The target was a DUF2769 domain-containing protein from Methanomicrobiales.

Target sequence: MDKFTEMREKMDKMPAEEKEQAMIKNRSMCICGECPTYSSCMKEKDELLYCLNGKSVCPAVMKGCICPTCPVTGMMGLGKAYYCARGSEQELRGK

Starting minibinder sequence: MTKREVIAELRRRFPNFSPEFIRIFVKHYLRLKGLSTADDTEVSESFFQDLLRLFREGDIYPPNQ

Computed backbone of the complex, before any changes:
């Protein structure tokens, strides 16, 4: 079982308050707002954590991806890129 | 190699990547590895090779039209 699957299962078993704190921590570590692809639409809607939440509701124009350098990538065992335009890690892995 | 030298080499090898994107990417990669972001910060050969791999083989830049 890989790290992403282990971490996701661990979070699924957490009490709601503990899960909320984990997501708050993930948002604080997220660097999407510094990515060249992050648009004014995305900023206005306060979108972050596309890797976990899924693709943006905004049109995404691919201008470069810094996801491989994001702390959330290492912590959650993520292996894809351009989540904001393509979908979450889970969605990109399939079902 | 120093951060300054890494960025210079990446700009030389990948002239189609914007200088701004390269600086942002390297800054965050240094932070991810727990290293200083000072221009004279020394990095290992493996750090540099990982960056080269990500730039060559990663899905991090838009495809050409």
């Amino acid at each position: 079982m890989d790290k992403f699957t282990e971490m996701r299962e661990k979070m699924d078993k957490m009490p709601a308050e503990e899960k909320e704190q984990a997501m708050i921590k993930n948002r604080s570590m997220c660097i999407c707002g510094e990515c060249p692809t992050y648009s004014s639409c995305m900023k206005e809607k306060d979108e972050l954590l596309y890797c976990l939440n899924g693709k943006s509701v905004c049109p995404a124009v691919m201008k470069g991806c810094i996801c491989p350098t994001c702390p959330v990538t290492g912590m959650m065992g993520l292996g894809k890129a351009y989540y904001c335009a393509r979908g979450s890690e889970q969605e990109l892995r399939g079902k | 190699m120093t951060k300054r030298e890494v960025i210079a080499e990446l700009r030389r090898r990948f002239p189609n990547f914007s200088p701004e994107f390269i600086r942002i990417f390297v800054k965050h990669y240094l932070r991810l590895k727990g290293l200083s972001t000072a221009d004279d910060t020394e990095v290992s050969e493996s750090f540099f090779q990982d960056l080269l791999r990500l730039f060559r083989e990663g899905d991090i830049y838009p495809p050409n039209q």

All structures and binding outcomes described here were computed, and none was measured.

The first round made the swaps Y29R + L32I in the binder's second helix, where Y29 lay against target T69, and L32 against target T69 and P71. The modelled interface deteriorated. R29 kept its packing and hydrogen-bonded to the backbone of target P68, but I32 reached only target P71. Isoleucine branches closer to the backbone than leucine and may have fitted less well, although either swap could have been responsible.

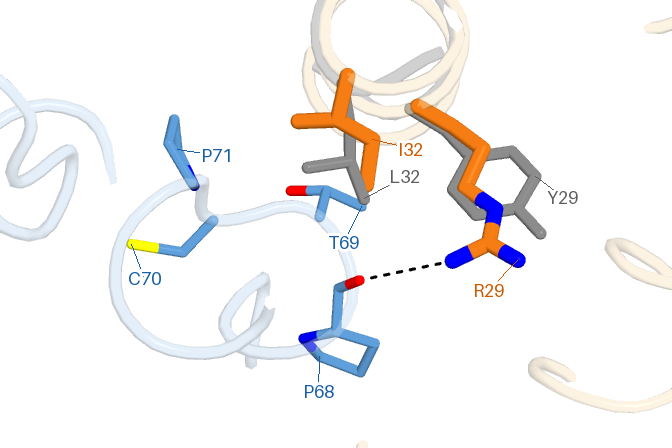
Y29R + L32I beside target P68, T69 and P71, with old side chains in gray, new ones in orange and target residues in blue. In every panel, a dashed line is a polar contact in that particular model; only those that persist from model to model count as bonds in the text.

Round two applied H28E + L54R to the starting design. H28, in the second helix, touched target I31, E34 and T69 and hydrogen-bonded to that glutamate, while L54, in the third, rested on target P68. The predicted effect was strongly negative, and the binder could not be placed reliably. Repulsion between the new glutamate and target E34 was a plausible cause, as was the arrival of a charge at a nonpolar contact.

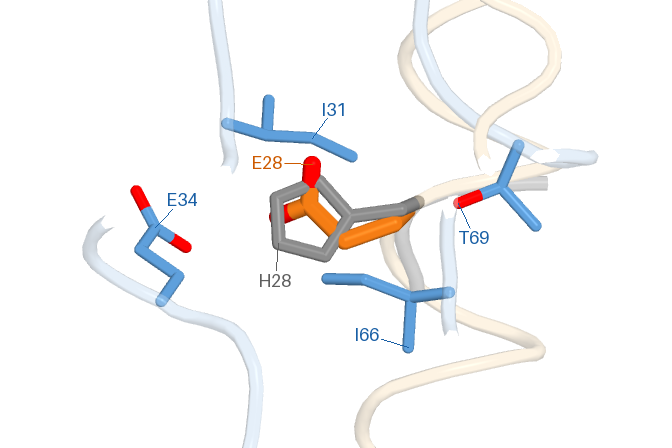
H28E, overlaid on the earlier pose, near target I31, E34 and T69.

Round three tested Y29Q + G58E, replacing the tyrosine on target T69 and a third-helix glycine with no stable target contact. The modelled interface improved, and this variant became the working design. Q29 still met target T69, and E58 found no steady partner. Elsewhere, binder I24 gained target P36 and binder H28 lost target T69. These contacts did not explain the gain, though replacing a flexible glycine may have steadied the helix.

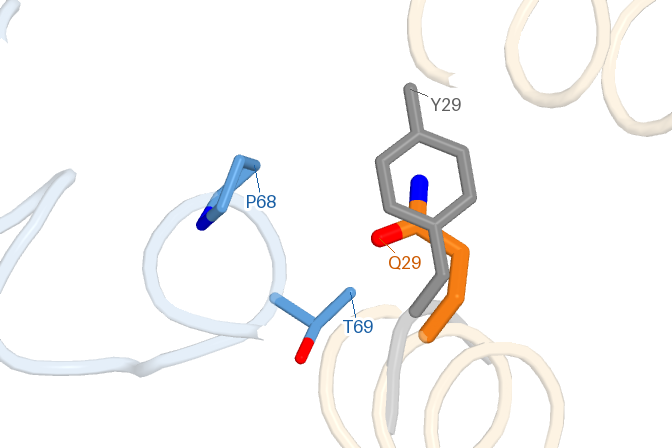
Y29Q beside target P68 and T69.

In round four, P62R replaced a third-helix proline that rested on target K63. The predicted effect was neutral, and the swap was not kept. R62 only grazed target M62 and Y82, while binder Y61 picked up target G64, suggesting an exchange of contacts of similar worth.

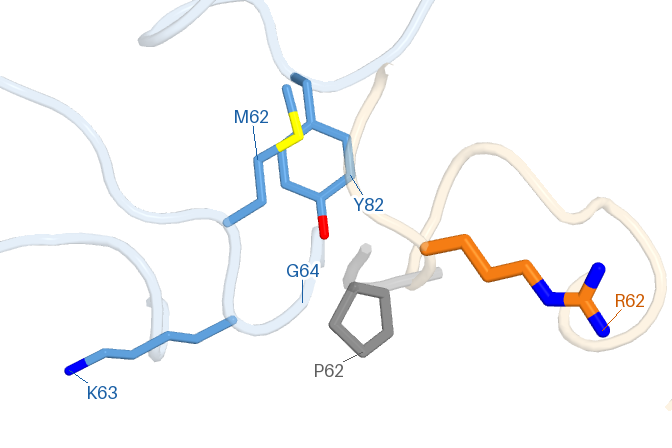
P62R near target M62, K63, G64 and Y82.

Round five combined F25Y + P62R. F25, in the second helix, covered target I66, P68 and T69, and P62 touched target K63. The modelled interface was rated about the same, so the working design stood. Y25 kept the phenylalanine's partners, presumably because the aromatic ring was preserved. R62 lay against target M62 and formed a backbone hydrogen bond to target Y82. Binder Y61 gained target K63 and G64, perhaps offsetting the contacts lost by binder I60 and P63, with target C65 and M62 respectively.

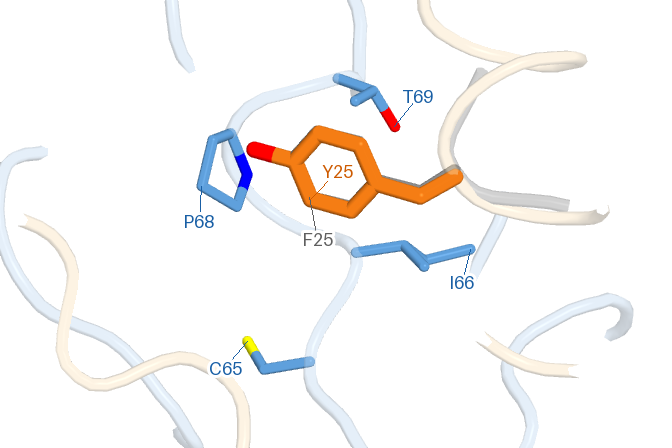
F25Y against target I66, P68 and T69.

Round six introduced F21L + H28Q into the second helix. F21 spanned target P36, G64, C65 and I66, while H28 touched target I31 and hydrogen-bonded to target E34. Here the predicted effect was negative. L21 retained only target P36 and G64, and Q28 met target I31 and T69 without the hydrogen bond. Reduced nonpolar coverage and the missing polar link could each have contributed.

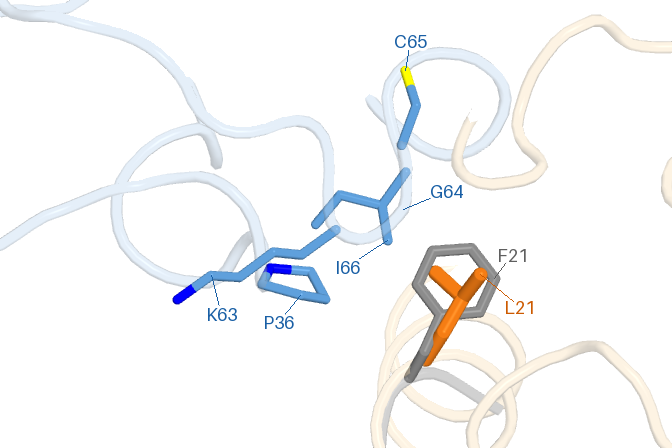
F21L beside target P36, G64, C65 and I66.

In round seven, H28N + Q29Y exchanged the histidine at target I31 and E34 and the glutamine on target T69. The modelled interface deteriorated. N28 kept target I31 but lost target E34, possibly for lack of reach, and the restored tyrosine still touched target T69. Because Q29Y undid part of round three, the loss could not be assigned to H28N alone.

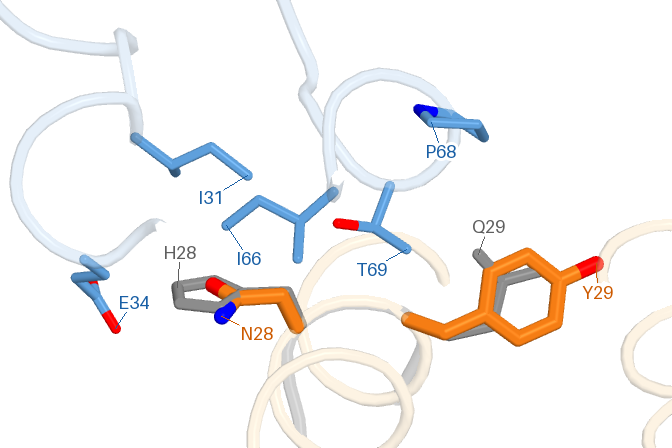
H28N + Q29Y near target I31, E34 and T69.

Round eight paired L32I + D59E. L32 bridged target T69 and P71, whereas D59, in the third helix, only brushed target A81 and Y82. The pair had a negative predicted effect. E59 added merely glancing contacts with target G79 and K80, and binder H28 lost its packing against target E34. As in the first round, I32 gave up target T69, which strengthened the suspicion that leucine's shape suited this site.

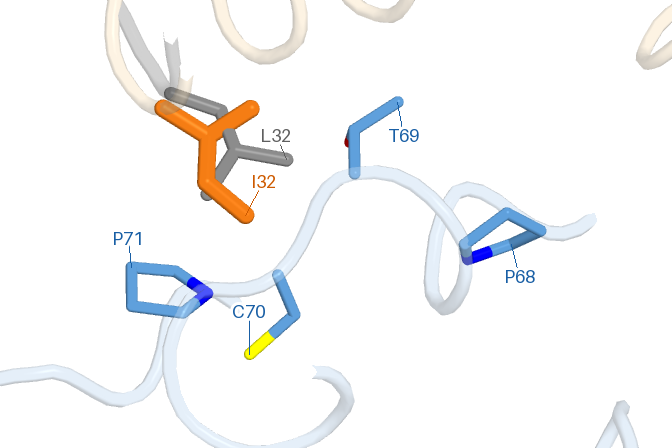
L32I beside target T69 and P71.

Round nine made L32W + P63Q, altering the leucine on target T69 and P71 and a third-helix proline on target M62. The modelled interface deteriorated sharply. W32 touched target P71 and G74 but no longer T69, Q63 had no lasting contact, and binder I60 lost its packing on target C65. The indole may have been too bulky for the leucine's place, although the two swaps were not separated.

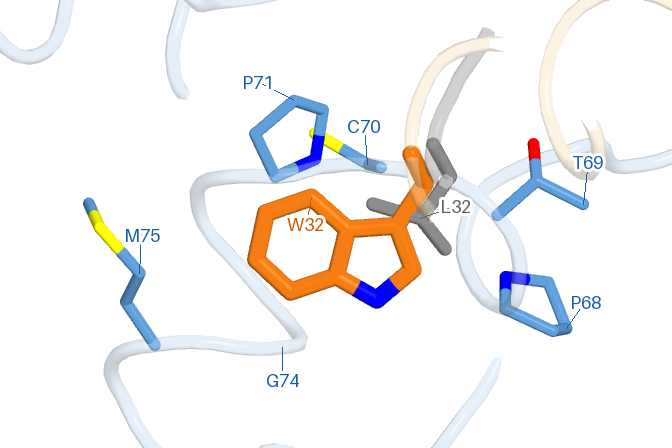
L32W near target T69, P71 and G74.

In round ten, F21W + F25Y enlarged the ring lying across target P36 and G64 to I66, along with the ring covering target I66, P68 and T69. The predicted effect was negative. W21 gained a hydrogen bond to the backbone of target C65 but lost target I66, while Y25 preserved its packing. Since F25Y had been tolerated in round five, the tryptophan's fit was the likelier cause.

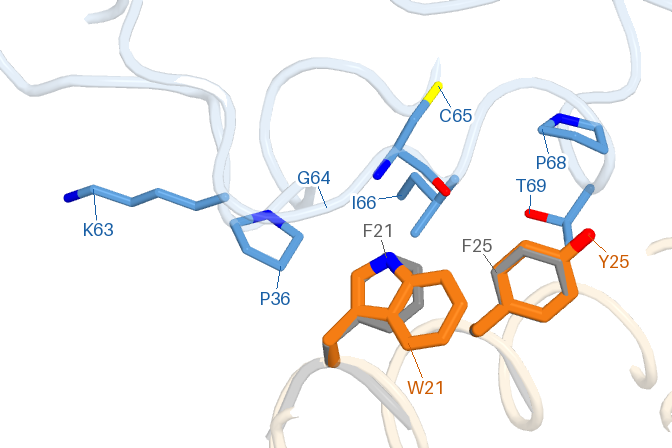
F21W + F25Y against target P36, C65, I66, P68 and T69.

Round eleven applied F21I + F25T + L32W to the second-helix residues that together covered target P36, G64 to I66, P68, T69 and P71. A large deterioration of the modelled interface followed, leaving no dependable binding geometry. Two broad rings had given way to small, branched side chains, probably removing much of the packing surface, and L32W may have compounded the loss.

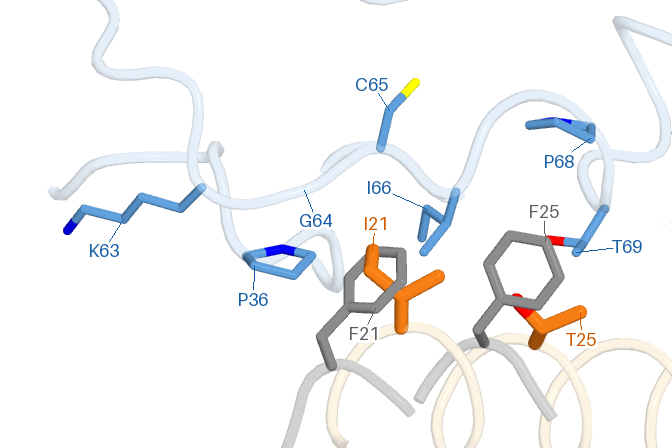
F21I + F25T near target P36, G64, I66, P68 and T69.

Round twelve tested F25Y + P62R + P63L. F25 lay on target I66, P68 and T69, P62 on target K63, and P63 on target M62. The modelled interface improved, and all three swaps entered the working design. Y25 kept target I66 and T69, R62 hydrogen-bonded to the backbone of target K63, and L63 had no steady partner. Binder E58 and Y61 now met target Y82, the former with a hydrogen bond. Meanwhile binder I60 lost its packing and backbone hydrogen bond with target C65, and binder H28 its packing on target E34. Only P63L distinguished this variant from round five, so it made the difference in this setting, perhaps by freeing the backbone to rearrange.

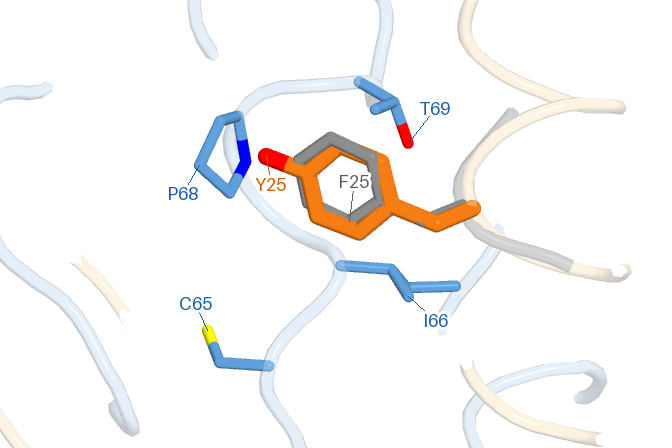
F25Y beside target C65, I66, P68 and T69.

In round thirteen, Y61N replaced a third-helix tyrosine that lay against target Y82 and R86 and hydrogen-bonded to the latter. The predicted effect was positive, and the swap was carried forward. N61 only skimmed target A81 and Y82, but binder E58 gained a hydrogen bond to the backbone of target C65. Target E34 also recovered its packing with binder H28 and formed a salt bridge with binder R31. The smaller side chain may have let the binder settle more favorably elsewhere.

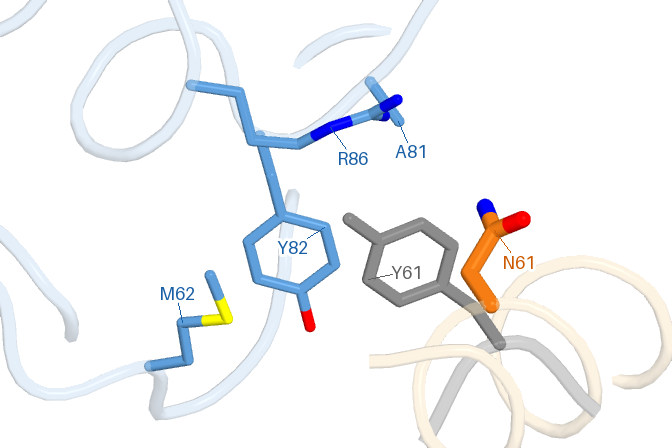
Y61N near target A81, Y82 and R86.

Round fourteen made K27A + R31L in the second helix, where both original residues formed salt bridges with target E34. The modelled interface deteriorated severely, and no trustworthy placement emerged. Removing both positive charges probably left the glutamate without electrostatic complement, though their separate shares remained unknown.

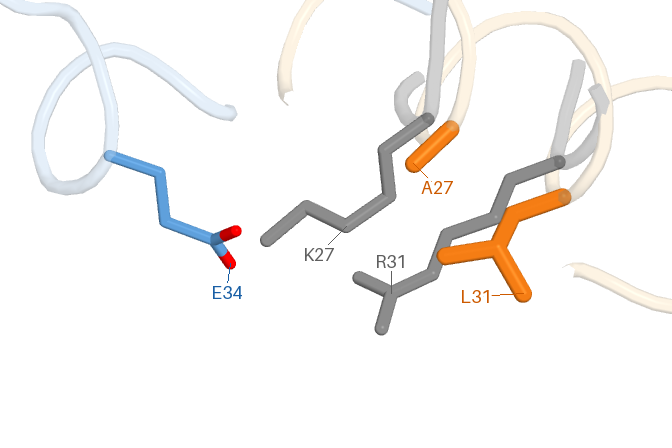
K27A + R31L, overlaid on the earlier pose, beside target E34.

Round fifteen introduced N16H + S18D in a binder loop, at positions without consistent target contact. Their predicted effect was positive, and both joined the working design. Neither new residue engaged the target steadily, so the contacts offered no explanation. An influence on the loop or the start of the second helix was possible.

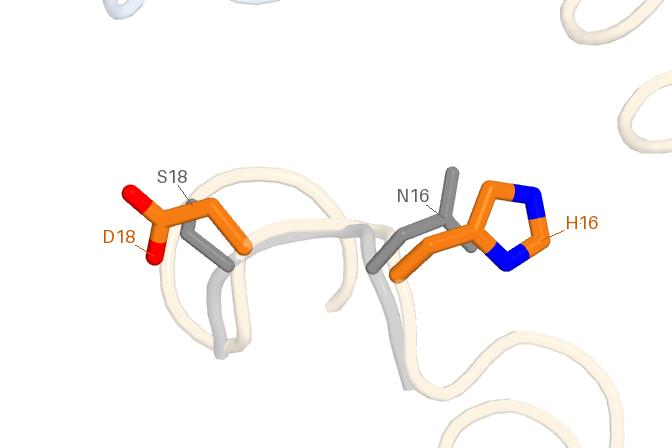
N16H + S18D, with no target residue near enough to be drawn.

Round sixteen combined F21L + Q29I + L54K. F21 then covered target G64, C65 and I66, Q29 met target T69, and L54 lightly touched target P68. The predicted effect was strongly negative. L21 reached target P36, G64 and I66 but not C65, I29 stayed on target T69, and K54 made no stable contact. Target E34 lost its packing with binder H28 and its salt bridge with binder R31, suggesting a wider shift that could not be traced to one swap.

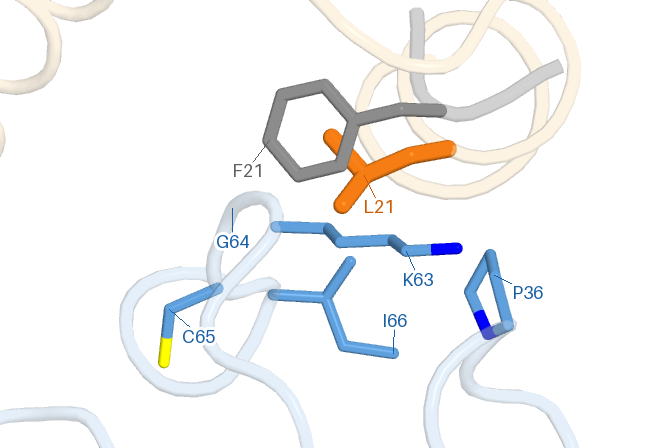
F21L near target P36, G64, C65 and I66.

The best design overall was that of round fifteen, carrying N16H + S18D + F25Y + Y29Q + G58E + Y61N + P62R + P63L. Its interface was modelled with confidence and was greatly improved over the starting one.

Final sequence: MTKREVIAELRRRFPHFDPEFIRIYVKHQLRLKGLSTADDTEVSESFFQDLLRLFREEDINRLNQ

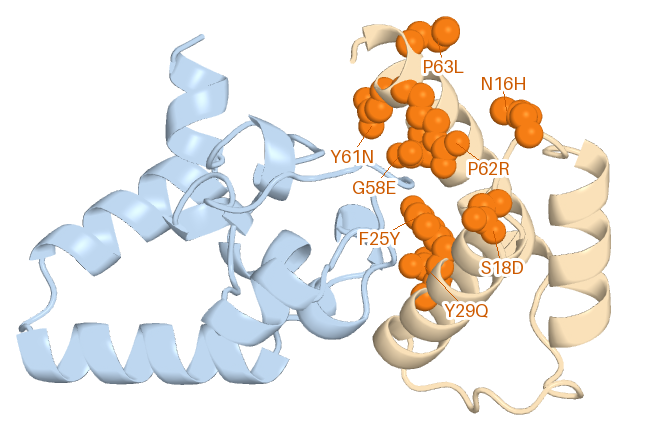
The final complex, with the target in pale blue, the binder in pale orange and side chains that differ from the start as orange spheres.

The predictions favored a second helix with a largely nonpolar face: binder F21 on target G64 to I66, binder I24 on target P36 and I66, phenylalanine or tyrosine at binder position 25 over target I66 and T69, and binder L32 on target T69 and P71, with binder Q29 alongside. They also favored surrounding target E34 with a hydrogen-bonding histidine at binder position 28 and positive charges at 27 and 31. Toward the binder's C-terminus, the preferred arrangement had glutamate at 58 bonding to target Y82 and the target C65 backbone, asparagine rather than tyrosine at 61, arginine and leucine in place of the prolines at 62 and 63, and glutamine at 65 against target M62 and Y82. The changes to avoid, all judged from combined swaps, were aliphatic or bulkier residues at binder position 21, threonine at 25, isoleucine or tryptophan at 32, a positive charge at 54, and removal of the side chains that engaged target E34.